The target is a bacterial PadR family transcriptional regulator.

Target sequence: MEPLTRITVPTVDVLNALIAHEGPTWGLAVIRDTGRLPGTVYPLLERLERLGWLVSSWEESPERPGPRRRLYDFTAEGKQASIALIAARAQNGKSSLPLGKPRPTSSRGAVATS

Starting minibinder sequence: SNYYRPYSKETVELVLEKAKELGAKYNPKTIKEIKEMFRELKEQMEKLPPKNALDLLPYALIDYEYLSPEQAREFHKEFLQ

Backbone model:
Amino acid sequence: MEPLTRITVPTVDVLNALIAHEGPTWGLAVIRDTGRLPGTVYPLLERLERLGWLVSSWEESPERPGPRRRLYDFTAEGKQASIALIAARAQNGKSSLPLGKPRPTSSRGAVATS
Amino acid sequence: SNYYRPYSKETVELVLEKAKELGAKYNPKTIKEIKEMFRELKEQMEKLPPKNALDLLPYALIDYEYLSPEQAREFHKEFLQ
């Protein structure tokens, strides 16, 4: 397992979502749970797998036609490193998700238009 | 919490559900069949709010392992950009 370089807030958000899932999950579920863009989430998942933090597998499903999803889960080393990274950032007083902090330029959310 | 999300949870679930339905209908085994399924998926999603669900379609094909991430980027160039 290789270490992460340049640990960003989106990286910590993805790691937190994976820890909170407590088991295998898929990319669109991570997008759903973090609110991060697919262009951010999928490269992070791919990098984490290449670096040995995650492994992927097929979703097991009932005997019926239809797709199975690619699931990501932590390696033992990846989980321990993720927990340690999150604990270290909390000790340093840095939070990836500052609670209660107002956004002075809160934009309207993305609207459902194409 | 950092809640500036371009996609609602409902949007994500809609894309997953439609991709699953069409995956079951087409049961695609070849790139040609995946393209046929994707064209119908895109057509169905274009008729539904929210329109930004279209941005998620290639990623549903990655998640269901119809495409590698590289192939999904090529689909994106060909069909959505």

Nothing here has been measured: all structures and effects on binding are computed predictions.

## Candidate 1

Binder K51, in helix 3, has no steady partner, while binder loop residue Y66 rests on target P67. What does K51L+Y66V do?

Prediction: The pair is predicted to destabilize the complex. No reliable binding geometry emerges. Valine may cover the proline poorly, but either mutation could be responsible.

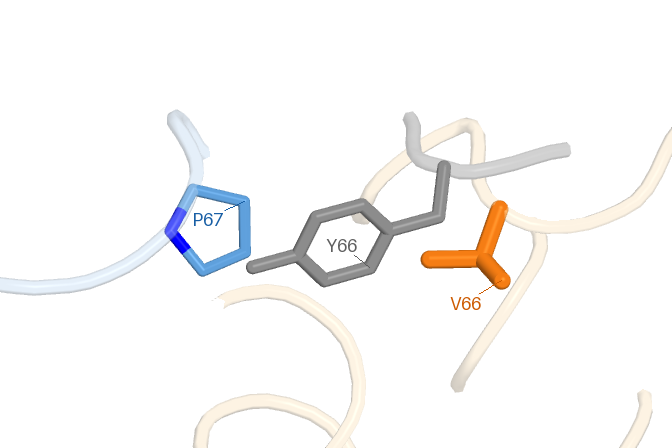
Y66V beside target P67, with the old side chain gray, the new one orange and target residues blue. Here and below, any dashes link polar atoms that lie close in one sampled model; the description keeps to bonds found in a majority of the models.

## Candidate 2

Binder loop residue R5 grazes target G35. Binder D63, in helix 3, lies against target W26, L28 and Y42, hydrogen-bonding to Y42 and the L28 and R70 backbones. How does R5L+D63L fare?

Prediction: A less stable complex is expected. The binder cannot be confidently placed, plausibly because leucine lacks aspartate's hydrogen-bonding oxygens.

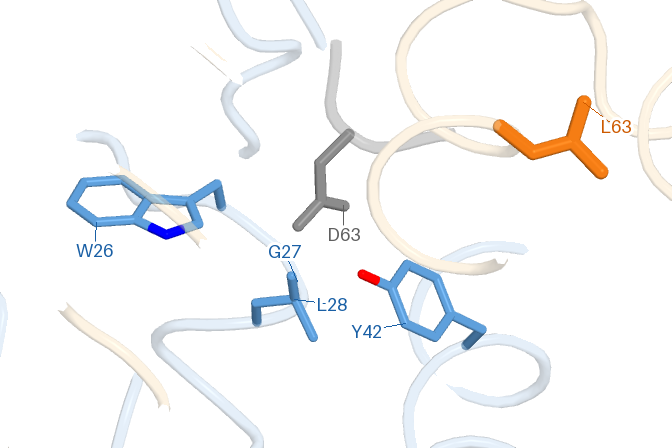
D63L laid onto the earlier pose, with target W26, G27, L28 and Y42.

## Candidate 3

Binder Y64, in helix 3, leans on target P67 and R69. What happens when Y64D puts an acid near that arginine?

Prediction: The mutation is predicted to destabilize the complex. Its contacts are uncertain, but charge seems a poor substitute for the ring's packing surface.

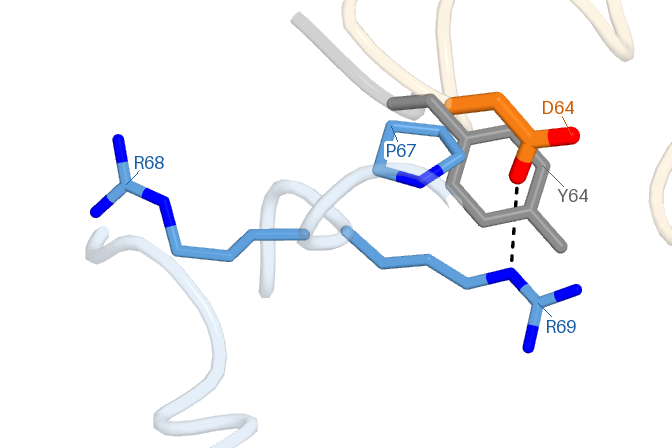
Y64D with target P67, R68 and R69.

## Candidate 4

Binder E13, in helix 1, brushes target R32, and binder P69, in helix 4, meets target E46. What follows from E13Y+P69L?

Prediction: Together they are predicted to stabilize the complex greatly, and this becomes the current lead. The binder shifts, setting Y13 against target W26 and L69 against target Y42 and P43. Target R64 gains a salt bridge to binder E17 and loses its like-charged neighbour, binder K20. Covering more hydrophobic surface probably helps, though neither mutation can be credited alone.

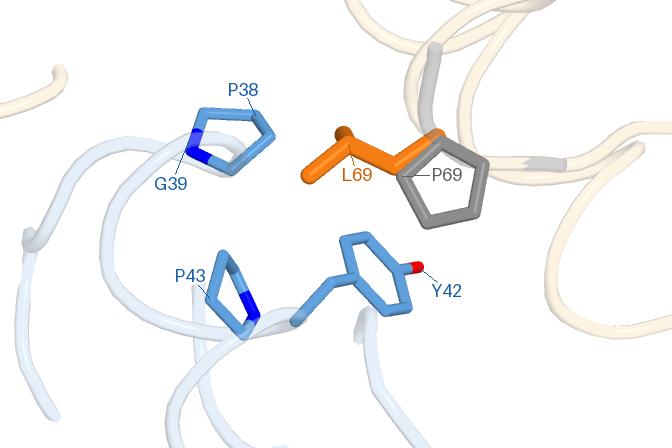
P69L with target P38, G39, Y42 and P43, the old binder laid onto the new pose.

## Candidate 5

In binder helix 3, Y59 contacts target P38 and Y42, with a backbone hydrogen bond to the latter, while A60 just reaches target L28. How does Y59F+A60M compare?

Prediction: It is predicted to destabilize the complex severely, with no dependable arrangement. Methionine may crowd a tight space, although the lost tyrosine hydroxyl could also matter.

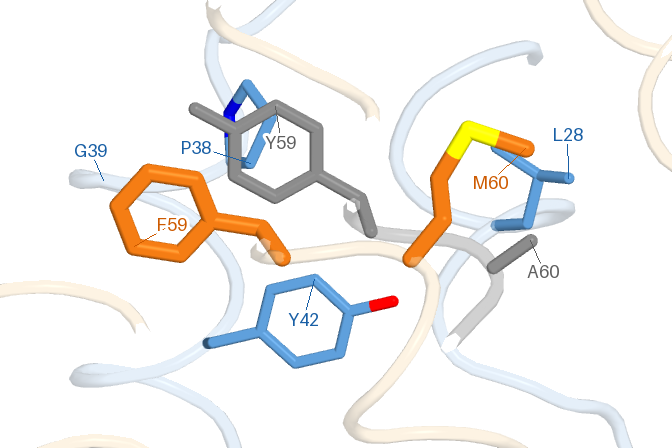
Y59F+A60M with target L28, P38, G39 and Y42.

## Candidate 6

Binder loop residue Y7 now skims target R32, and binder I62, in helix 3, sits against target Y42. What comes of Y7L+I62E?

Prediction: Strong destabilization is expected, and the binding mode is unresolved. One possible cause is the cost of burying a charge where isoleucine covers an aromatic ring.

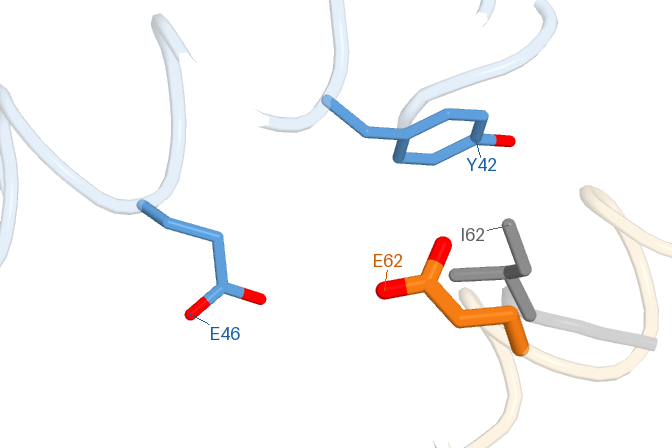
I62E laid onto the earlier pose, with target Y42 and E46.

## Candidate 7

Binder E65, in the loop after helix 3, touches target W58 and forms a salt bridge with target R70. What does E65V do?

Prediction: Valine is predicted to destabilize the complex greatly. There is no trustworthy structure to inspect, but a side chain that branches next to the backbone may hinder the turn this loop makes.

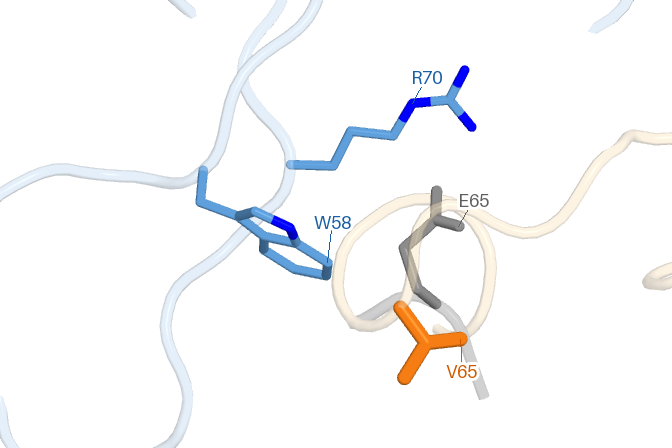
E65V with target W58 and R70.

## Candidate 8

Binder E17, in helix 1, pairs with target R64, while binder Y64 lies along target P67, R68 and R69. What is the effect of shortening both with E17D+Y64S?

Prediction: The modelled complex is far less stable, and the binder's placement is uncertain. As with Y64D, removing the ring probably costs packing against the target loop.

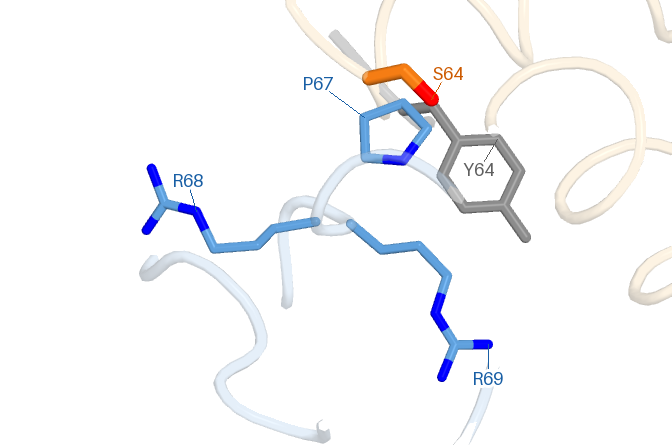
Y64S with target P67, R68 and R69.

## Candidate 9

E17S+A60M replaces the binder's acid facing target R64 and its alanine at the edge of target L28. Which way does stability move?

Prediction: These mutations are predicted to destabilize the complex sharply, leaving no clear pose. Both candidates containing A60M fare badly, which suggests crowding, but neither isolates it.

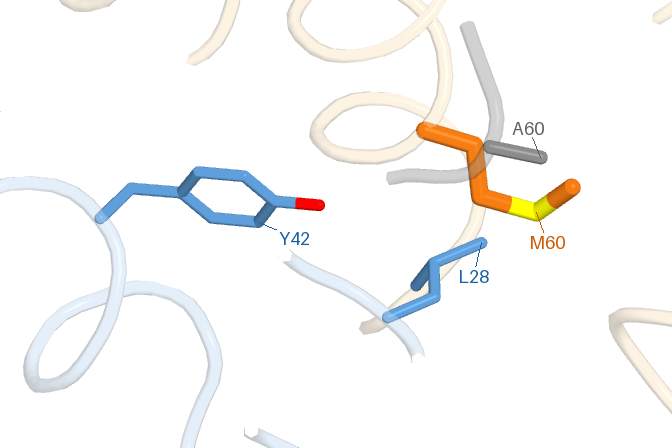
A60M with target L28 and Y42.

## Candidate 10

In the current lead, binder D63 nestles against target W26 and hydrogen-bonds to target Y42 and the G27, L28 and R70 backbones. What if D63N keeps the shape and removes the charge?

Prediction: A large loss of stability is predicted, with no convincing placement. Backbone NH groups at the start of a target helix probably favor a carboxylate, whose two oxygens both accept hydrogen bonds. Asparagine swaps one for a donor.

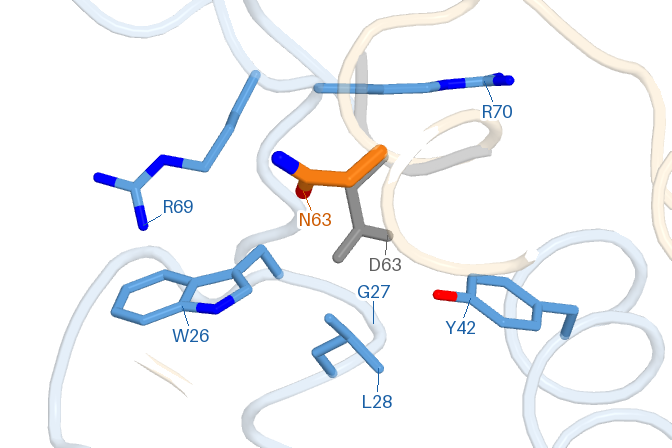
D63N laid onto the earlier pose, with target W26, G27, L28, Y42, R69 and R70.

## Candidate 11

In binder helix 1, Y13 rests on target W26, and L16 contacts target W26, L28 and R69. How do the two acids of Y13E+L16D fare?

Prediction: They are predicted to stabilize the complex, so the current lead takes both. The restored E13 forms a salt bridge with target R32. D16 hydrogen-bonds to target W26, touches L28 and pairs with R69. These gains apparently outweigh losing the bridge from binder E17 to target R64 and bringing binder K20 near target R69.

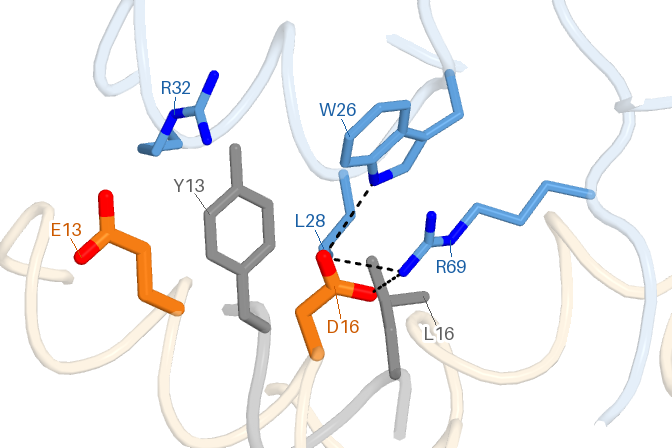
Y13E+L16D with target W26, L28, R32 and R69.

## Candidate 12

Binder E65 still touches target W58 and pairs with target R70. What happens when E65G removes its side chain?

Prediction: Glycine is predicted to stabilize the complex and joins the current lead. It hardly reaches target W58, while binder K20 and L69 gain contacts with target R64 and E46, respectively. The salt bridge appears dispensable. Glycine may permit a backbone turn that valine resists.

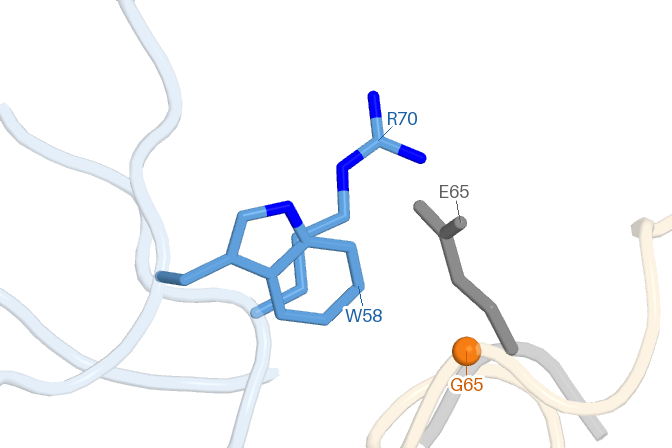
E65G with target W58 and R70.

## Candidate 13

Binder V12, in helix 1, fits against target L28 and R32. What does the polar mutation V12N do?

Prediction: It is expected to destabilize the complex greatly. N12 has no lasting target contact, and the binder shifts, forming contacts elsewhere but losing ones made by its R5, P6 and K9. Valine's hydrophobic packing likely holds this helix in position.

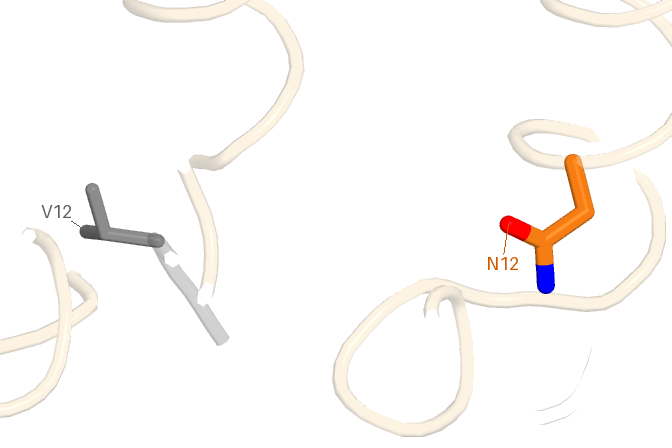
V12N with the old binder laid onto the new pose and no target residue close enough to draw.

## Candidate 14

Binder Y66 continues to cover target P67. How does Y66V behave alone in the current lead?

Prediction: The computed complex is destabilized. V66 loses the proline, and despite some new packing elsewhere, the binder's E13 salt bridge and D16 hydrogen bond disappear. Tyrosine's reach seems to help seat the binder.

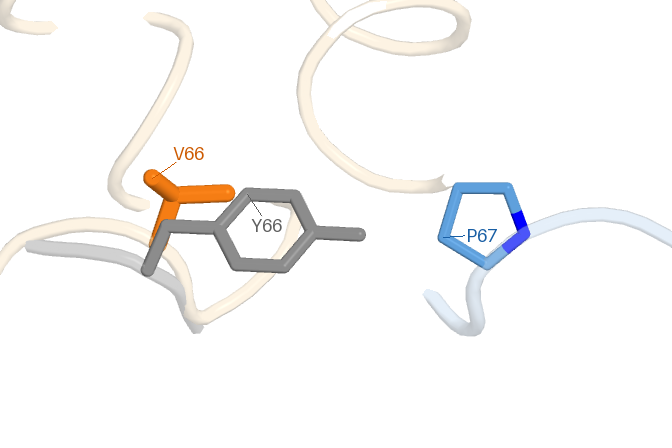
Y66V with target P67.

## Candidate 15

Binder V12 touches target L28 and R32, while binder D16 engages target W26, L28 and R69. What results from enlarging both with V12Y+D16E?

Prediction: Severe destabilization is predicted. Y12 adds a contact with target I31, but E16 keeps only its salt bridge to target R69, and binder K9 and E13 stop packing against target R32. The extra bulk may push neighbouring residues out of place.

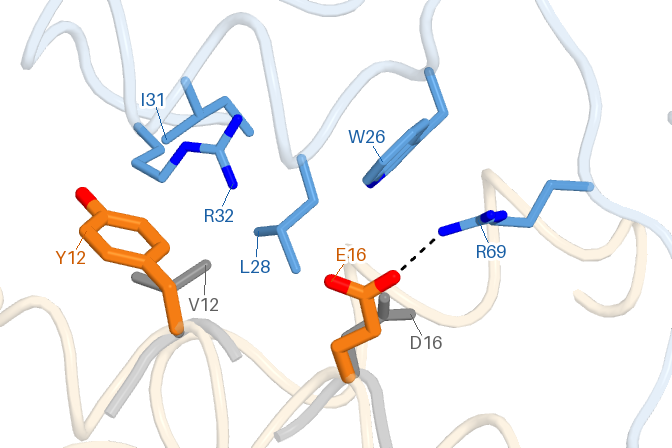
V12Y+D16E with target W26, L28, I31, R32 and R69, the old binder laid onto the new pose.

## Candidate 16

Binder E13 lies against target R32 in a salt bridge. What does E13F change?

Prediction: Modelled stability stays about the same, and the current lead is kept. F13 finds no steady partner, and binder D16 loses its hydrogen bond to target W26. The contacts do not explain why these losses cost so little.

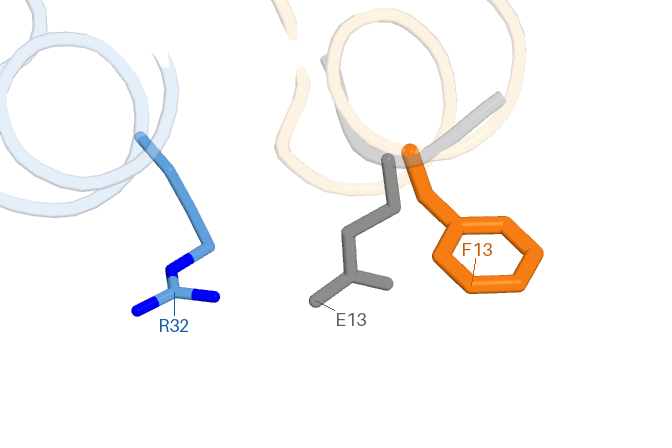
E13F with target R32.

## Candidate 17

In binder helix 3, A60 now packs against target L28, and I62 against target Y42. How does A60E+I62V perform?

Prediction: The pair is predicted to destabilize the complex. V62 retains its contact, E60 only grazes target L28 and Y42, and binder D16 loses its hydrogen bond. A larger, charged residue probably suits this hydrophobic spot poorly, though the smaller valine may contribute.

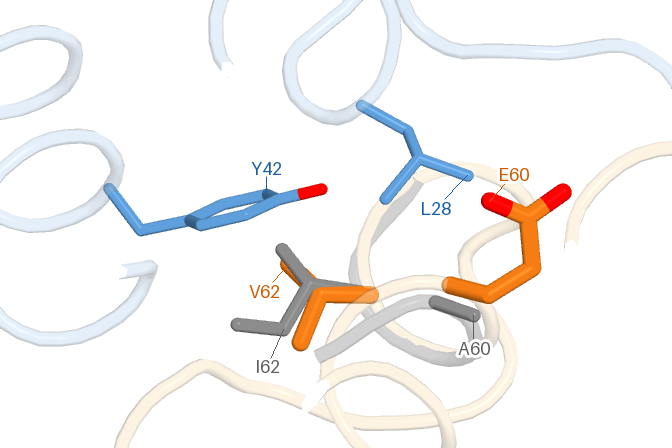
A60E+I62V with target L28 and Y42.

## Candidate 18

Binder K9, in helix 1, runs alongside target R32. What does K9R bring?

Prediction: It is predicted to leave stability essentially unchanged, so the current lead stands. R9 keeps the packing, hydrogen-bonds to the target R32 backbone and forms a salt bridge with target D33. Competition from water may make these additions worth little.

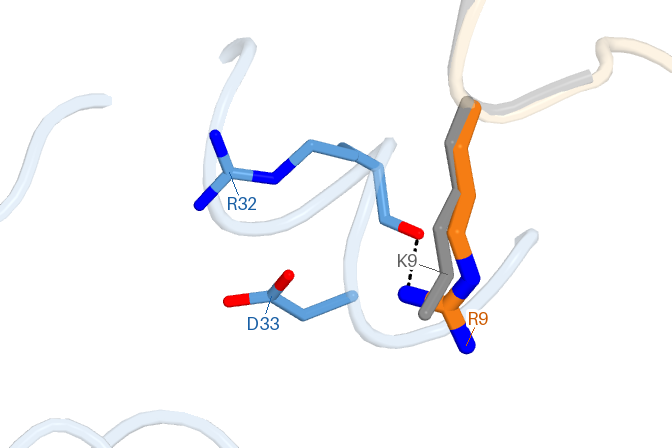
K9R with target R32 and D33.

## What this target wants

The best design is candidate 12, which differs from the start by L16D+E65G+P69L and is predicted to form a far more stable complex.

Final sequence: SNYYRPYSKETVELVDEKAKELGAKYNPKTIKEIKEMFRELKEQMEKLPPKNALDLLPYALIDYGYLSLEQAREFHKEFLQ

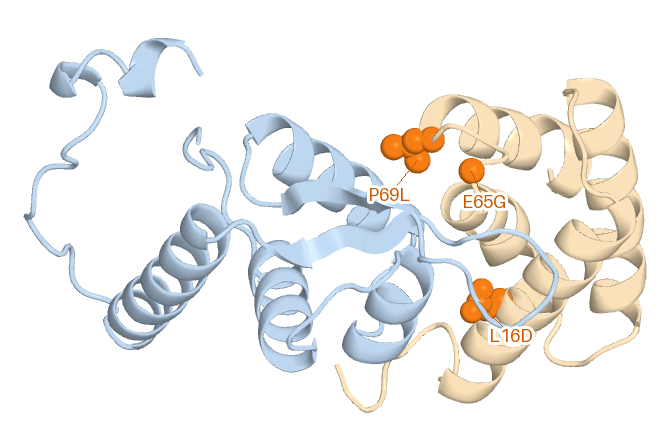
The final complex, with the target pale blue, the binder pale orange and side chains that differ from the start as orange spheres.

The predictions favor an aspartate at binder position 63, hydrogen-bonded to target Y42 and the G27 and L28 backbone; even asparagine is a poor substitute. Around it, they favor hydrophobic cover for target Y42 from binder Y59, I62 and L69, and a small A60 beside target L28, although these positions change only in paired mutations. In the binder's turn after helix 3, they favor aromatic Y64 and Y66 against target P67, with glycine between them.

In binder helix 1, the preferred combination is a compact, hydrophobic V12 and a short acid, D16, facing target W26 and R69. Binder positions 9 and 13 appear more tolerant. The predictions argue against neutralizing binder D63, removing the rings at 64 or 66, and placing valine at 65 or asparagine at 12. More tentatively, they discourage extra bulk at 12, 16 or 60 and a charge at 62.